# Substitutions in a nanobody against a ChrR-like cupin

This site asks a binder to satisfy acidic side chains, hydrophobic side chains and polar backbone groups, all close together on a surface of strands and loops. The target is a ChrR-like cupin domain-containing protein from Arcobacteraceae, and the binder is a 123-residue nanobody. All structures and all effects of sequence changes are computed, not measured.

Target sequence: MQLANFNGIVSNLLDNITPVEITKGVSQYILWKNNDGKLTAIYKFEKNSKLPFLDEHNLFDEHIFVISGVFNDGNKKYKEGSFIINPKGTSHIPQSEEGCTILVTNE

Starting nanobody: EVQLVESGGGLVQAGGSLRLFCAASGFTVSDYPISWLRQAPGKRREWVALIRSSGSTLYADSVKDRFTISRDNAKNTVSLQMNSLKPEDTAIYFCARQNHDDGSLLQGSFDYWGQGTQVTVSS

The predicted pose of the binder on its target:
Amino acid sequence: MQLANFNGIVSNLLDNITPVEITKGVSQYILWKNNDGKLTAIYKFEKNSKLPFLDEHNLFDEHIFVISGVFNDGNKKYKEGSFIINPKGTSHIPQSEEGCTILVTNE
Amino acid sequence: EVQLVESGGGLVQAGGSLRLFCAASGFTVSDYPISWLRQAPGKRREWVALIRSSGSTLYADSVKDRFTISRDNAKNTVSLQMNSLKPEDTAIYFCARQNHDDGSLLQGSFDYWGQGTQVTVSS
């Protein structure tokens, strides 16, 4: 009988994370990171929040999943359930009129 | 070993000024973005100011025109000049190094932190 292998599994609970407010109305919850600049994080955007400058992606592709609400990247609005890949070299102005929660990873 | 050590905190009356210092060891301050963040009692930690490796600076709206971040490469320090202080500026102030200089707030993380220095602004 084979046994399941649980070695090396990492888990985290969002409620146990103290967020960093990276700008007014936008909170970062780091779920995981490594020493090579890879990151998995949740961002909560309050109503009418907006990054104060152009958010660039110069080192990694950015993957975004919209968990709830509506994410606006300054060009398009993405509803709950949307998945977005922002290739290296792209930039945007993340914001949300009604508020949103997004998951961000990089590749 | 990478270390960041804050100093210069204290008690000041509203309208006054303080200068905070962040002494770095184990790395060159001009090679990484360095931020100041703060945390008031019962509040979430919030970003205050950033100096990039290029020397360009950014500020939270709440402190713009009152606070100035600067870097002294000879002393390997970053400082935060805080003018026109208000009671709502009361917090523990931390300096932190970001893990890379790609211009992103959504992909960056703070990999090394100082212990913090208390700033208390009385009315």

Each variant is compared with the parent sequence, meaning the best design up to that point. Residues belong to the nanobody unless marked as the target's.

## S104G + L105V + Q107N

This mutant should bind the target less avidly than the parent sequence. It removes a hydroxyl and shortens two other side chains in CDR3. Neither sequence can be placed reliably on the target, so contacts cannot explain the loss.

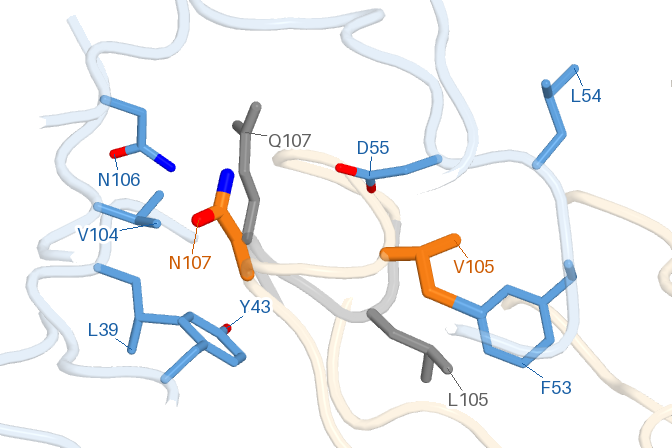
Q107N and L105V near target L39, Y43, F53, D55 and N106, with old side chains gray, new ones orange and target residues blue. Throughout, dashed lines are the polar contacts of just the one model drawn; the description keeps to bonds found in a majority of the models.

## D102K

D102K is predicted to hurt binding. It reverses a charge in CDR3, but the binding geometry is uncertain before and after, leaving the cause open.

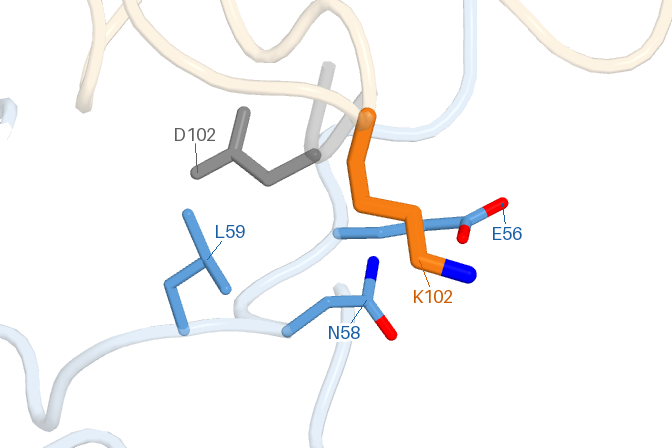
D102K with target E56, N58 and L59.

## L58R

L58R is expected to leave the nanobody far better able to bind. A well-defined complex now appears, with the CDR2 arginine lying against target F53. Arginine can cover an aromatic ring while bringing positive charge to an acidic neighborhood, which may be its advantage over leucine. L58R is carried forward.

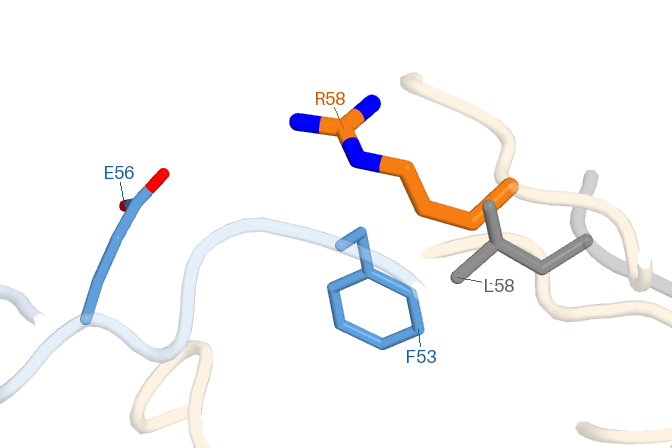
L58R with target F53 and E56.

## G108M

The G108M mutant should bind more avidly than the parent sequence. This CDR3 position keeps its backbone hydrogen bond to target Q28, and the changes lie elsewhere. New hydrogen bonds link N99 to the backbone of target N34, and the F110 backbone to target K33. Q107 trades packing against target E62 for a hydrogen bond, while W47 loses contact with target P52. Replacing a flexible glycine may settle the loop in a useful shape. G108M is kept.

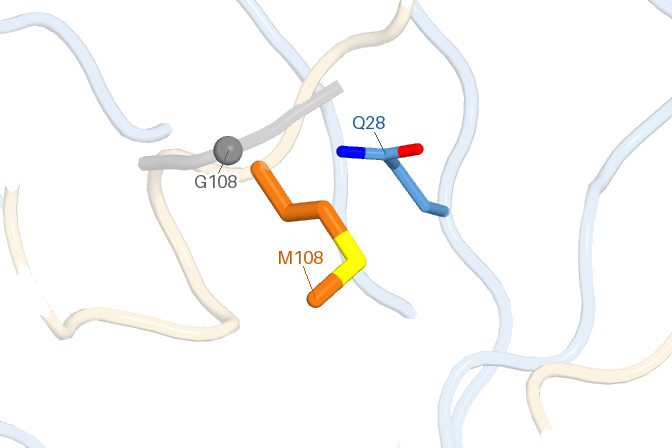
G108M with target Q28.

## S109V

In the prediction, S109V hurts binding. The CDR3 serine only grazes target I30, K33 and L39. Valine rests against the latter two, and Q107 also gains contact with target L39. The added packing does not explain the decline, and serine stays.

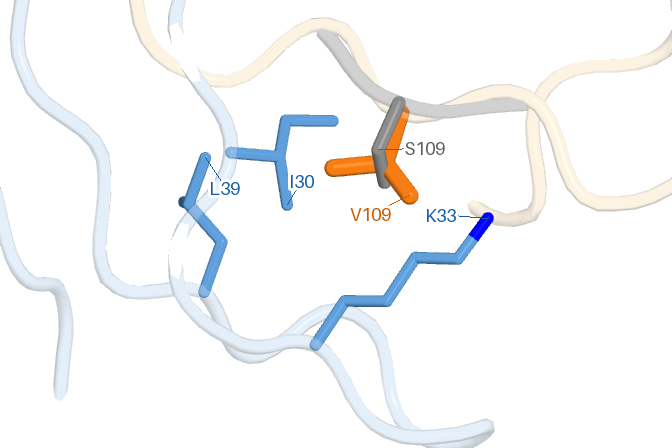
S109V with target I30, K33 and L39.

## G103Y

G103Y is expected to leave the nanobody less able to bind. The CDR3 glycine forms a backbone-to-backbone hydrogen bond with target E56, whereas tyrosine merely leans on that residue. Neighboring D102 also loses hydrogen bonds to target N58 and F60. A bulky side chain probably keeps the two backbones from approaching closely.

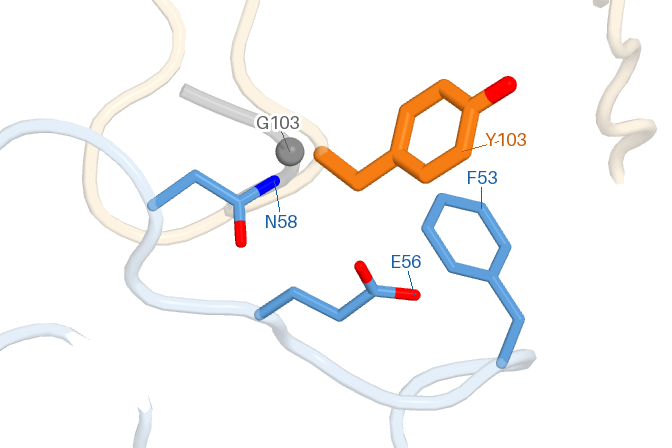
G103Y with target F53, E56 and N58.

## N99H + H100F + S104H

This mutant should bind far less avidly than the parent sequence. In the parent's CDR3, N99 hydrogen-bonds to the backbone of target N34, and H100 to that of target D36 and G37. S104 bonds to target D55 and pairs with the backbone of target E56. The variant has no dependable placement. Disruption of these polar contacts is a plausible cause, but no single substitution can be blamed.

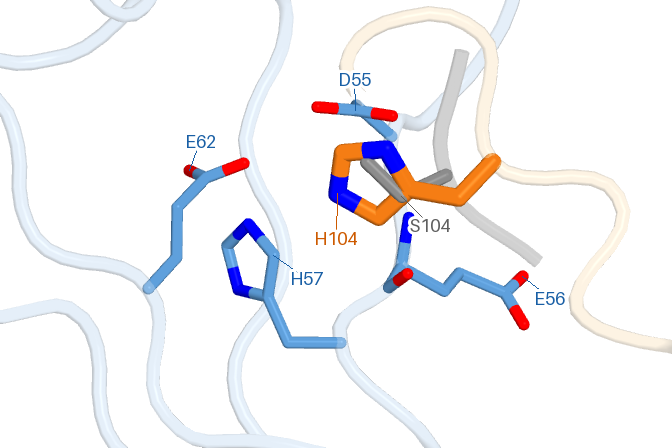
S104H with target D55, E56, H57 and E62.

## L106W

L106W is computed to hurt binding severely. The CDR3 leucine nestles among target Y43, L51 and P94, and its backbone hydrogen-bonds to that tyrosine. With tryptophan the complex is no longer well defined, suggesting that this hydrophobic recess cannot take so large a ring system.

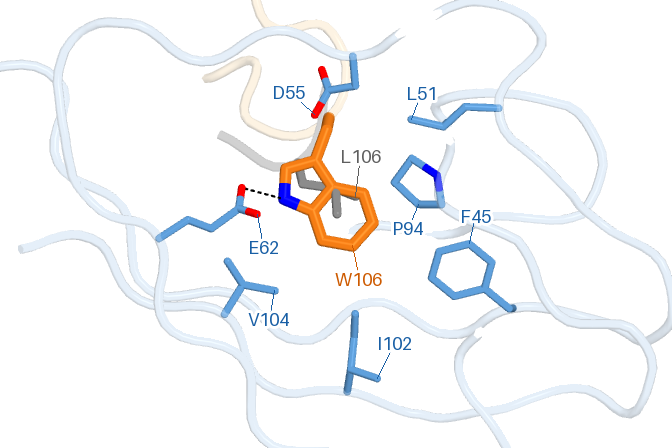
L106W with target F45, L51, D55, E62 and P94.

## M108K

M108K is expected to leave the nanobody much less able to bind. Methionine contacts target Q28 through its backbone, a bond that lysine could also make in principle, yet the variant finds no reliable position. The charge may be poorly tolerated here, though the contacts do not show why.

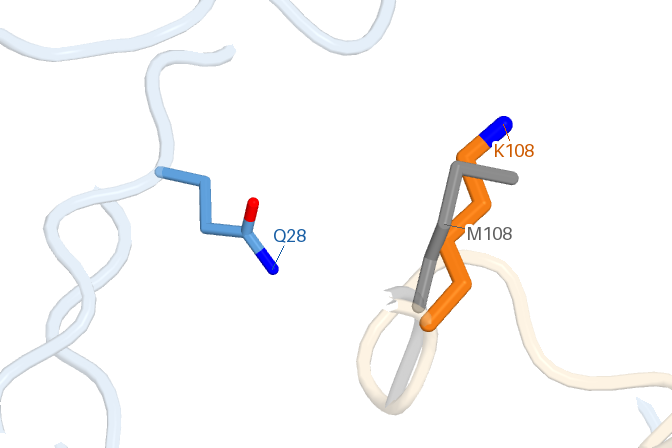
M108K with target Q28.

## D102I

The D102I mutant should bind far less avidly than the parent sequence. The CDR3 aspartate hydrogen-bonds to the backbone of target N58, L59 and F60, while its own backbone also engages target N58. Isoleucine retains only packing with target L59. In addition, S104 loses its backbone bond to target E56, and Q107 its packing with target N106. A carboxylate can accept hydrogen bonds from a loop's amides, so aspartate likely provides an anchor that a hydrocarbon cannot.

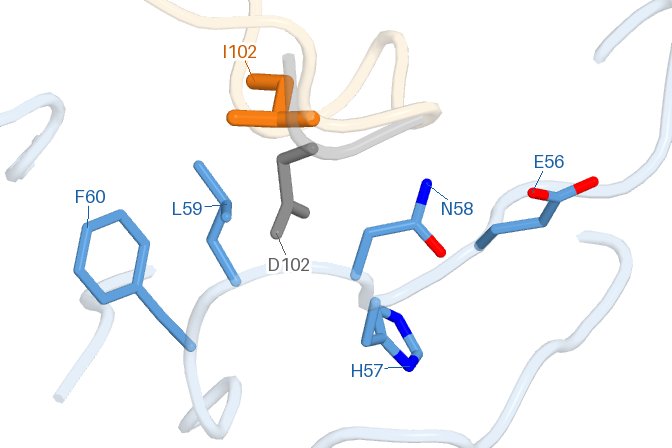
D102I with target E56, H57, N58, L59 and F60.

## R58M

R58M hurts predicted binding. Methionine still lies against target F53 but cannot form the salt bridge that arginine makes with target E56 in this parent. Together with the earlier result for leucine, this suggests that the position benefits from arginine's charged, hydrogen-bonding tip.

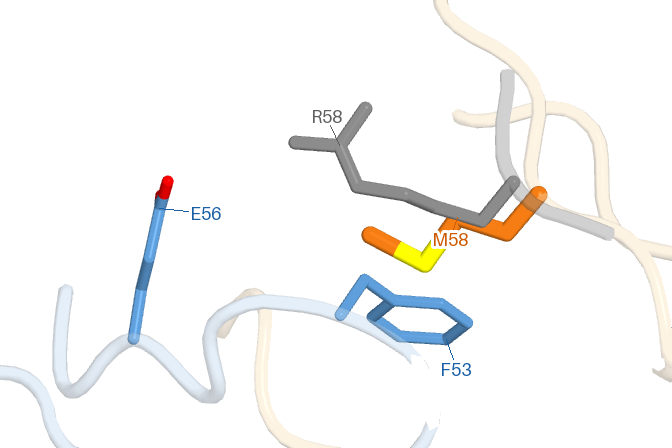
R58M with target F53 and E56.

## S53P + H100Y + L105H

These substitutions are expected to leave the nanobody better able to bind. Position 53 in CDR2 has no persistent target contact as either residue. In CDR3, Y100 stays against target D36, G37 and L59 but lacks histidine's hydrogen bonds. H105 keeps leucine's contacts with target L51, F53 and D55, gives up target P52, and adds both packing with target I22 and a hydrogen bond to its backbone.

Elsewhere, R58 gains a bond to the backbone of target L54, and D102 settles against target N58. L106 gains a backbone bond to target Q28 while leaving target L51 and P94. The polar ring at 105 may contribute, but the credit cannot be divided. All three substitutions are carried forward.

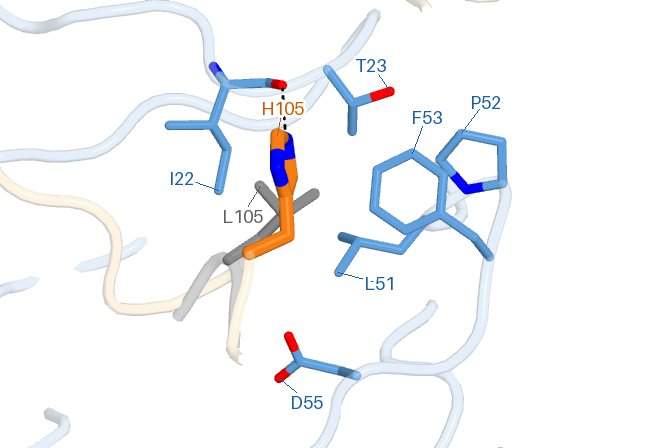
L105H with target I22, L51, P52, F53 and D55.

## G103K

The G103K mutant should bind far less avidly than the parent sequence. Glycine pairs with the backbone of target E56, whereas the lysine variant cannot be placed with confidence. Since both tyrosine and lysine fare poorly, this position probably depends on glycine's small size or backbone freedom.

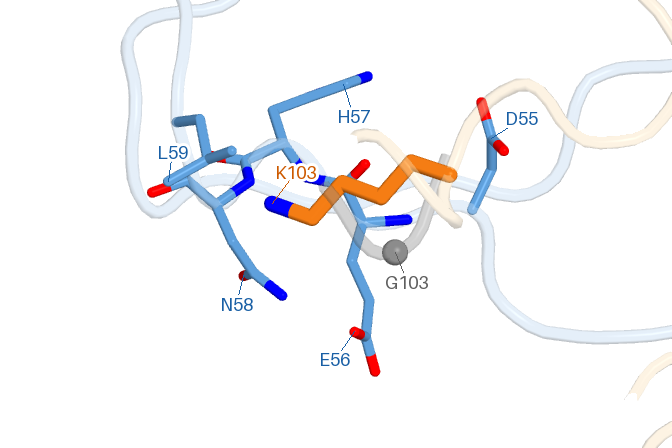
G103K laid onto the parent's pose, with target D55, E56, H57, N58 and L59.

## D102T + S104H + D111E

This combination is predicted to hurt binding greatly. In the parent's CDR3, D102 grips the target loop from H57 to F60, S104 bonds to target D55 and E56, and D111 only brushes target K33. The variant has no clear binding mode. The first two substitutions are the likelier causes because they alter well-connected residues, but neither is tested alone.

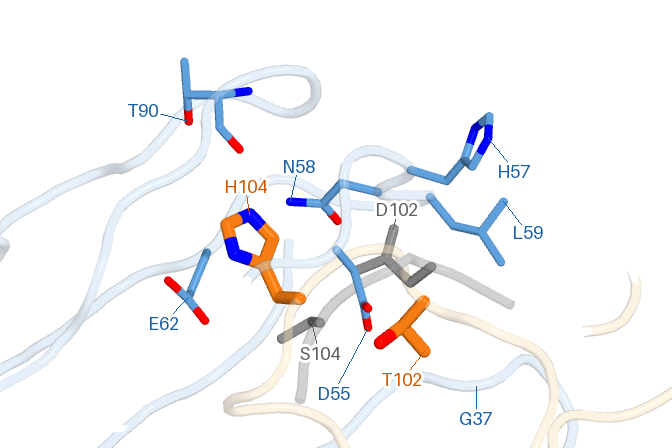
D102T and S104H with target D55, H57, N58, L59 and E62.

## R52H

R52H is expected to leave the nanobody far less able to bind. The CDR2 arginine forms a salt bridge with target E56, while the shorter, mostly neutral histidine makes no lasting contact. CDR3 packing also suffers: Y100, L106 and Q107 lose it with target L59, F45 and E62, respectively. Arginine may therefore help position the wider interface.

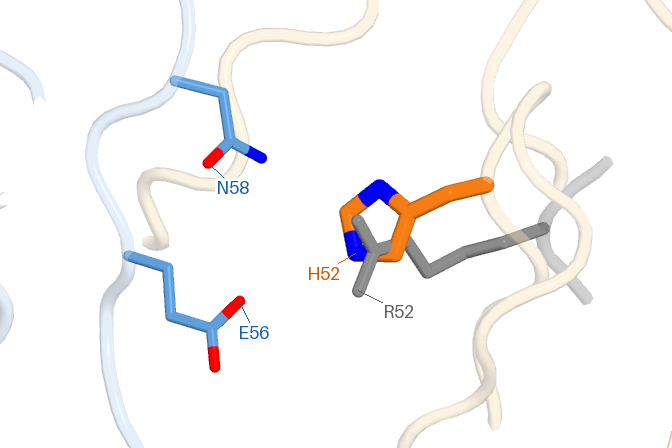
R52H with target E56 and N58.

## R52D + R58K + Y100A

This mutant should bind far less avidly than the parent sequence. Aspartate puts a negative charge where R52 pairs with target E56. Lysine replaces the arginine that meets target F53 and L54, and alanine removes the ring beside target D36, G37 and L59. No trustworthy complex results, and any of the three could contribute.

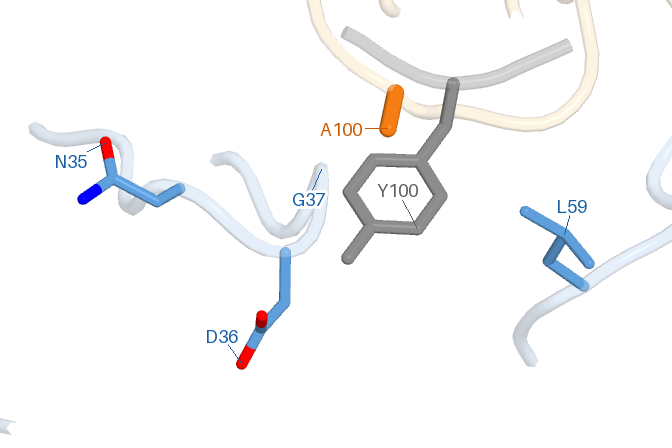
Y100A with target N35, D36, G37 and L59.

## H105W

H105W is predicted neither to help nor to hurt binding appreciably. Tryptophan keeps contact with target F53 and the backbone bond to target D55, and now rests against that aspartate, but loses target I22 and L51. L106 gains packing with target L51, E62 and P94. Meanwhile R52 loses its salt bridge, R58 its bond to target L54, and D102 its contact with target H57. Gains and losses apparently balance, which also suggests that the salt bridge alone does not explain R52H. Histidine stays.

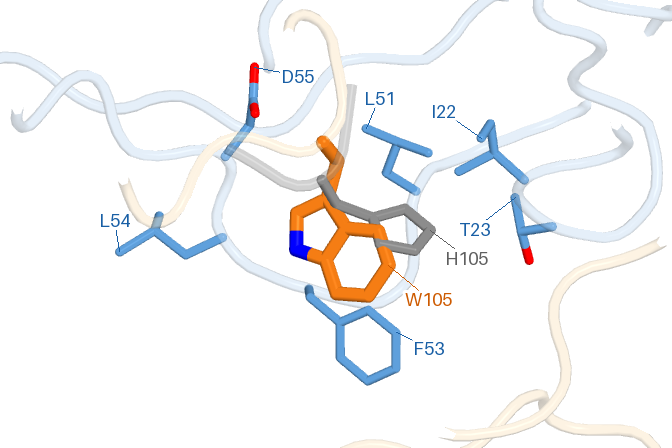
H105W with target I22, L51, F53, L54 and D55.

## S53P + L58R + H100Y + L105H + G108M

The best design overall carries these five substitutions. It has a confidently modelled interface and is predicted to bind far better than the starting nanobody.

Final sequence: EVQLVESGGGLVQAGGSLRLFCAASGFTVSDYPISWLRQAPGKRREWVALIRPSGSTRYADSVKDRFTISRDNAKNTVSLQMNSLKPEDTAIYFCARQNYDDGSHLQMSFDYWGQGTQVTVSS

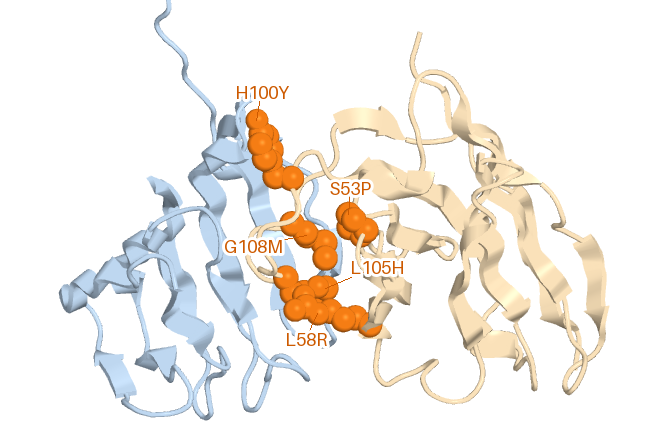
The whole final complex, with the target pale blue, the nanobody pale orange and side chains that differ from the start as orange spheres.

## What the target wants from a binder

The predictions favor a CDR3 that runs closely along target residues 55 to 60, held largely by hydrogen bonds involving backbone. That means aspartate at 102, glycine at 103 and probably serine at 104. Position 105 accepts histidine or tryptophan against target F53, and leucine suits 106 beside target Y43 and F45. Methionine is preferred to glycine or lysine at 108, where it touches target I22 in the final complex. Y100 covers target D36, G37 and L59, and Q107 bonds to target E62 and N106, although neither position is varied alone.

In CDR2, the predictions favor arginine at both 52 and 58, near target E56 and F53. Framework residues R45 and W47, which are never varied, add backbone pairing with target E21.

The changes to avoid, by the same predictions, are bulk at 103, tryptophan at 106, isoleucine or lysine at 102, lysine at 108, valine at 109 and loss of either CDR2 arginine. Extra hydrophobic contact appears to be a poor substitute for well-placed polar groups.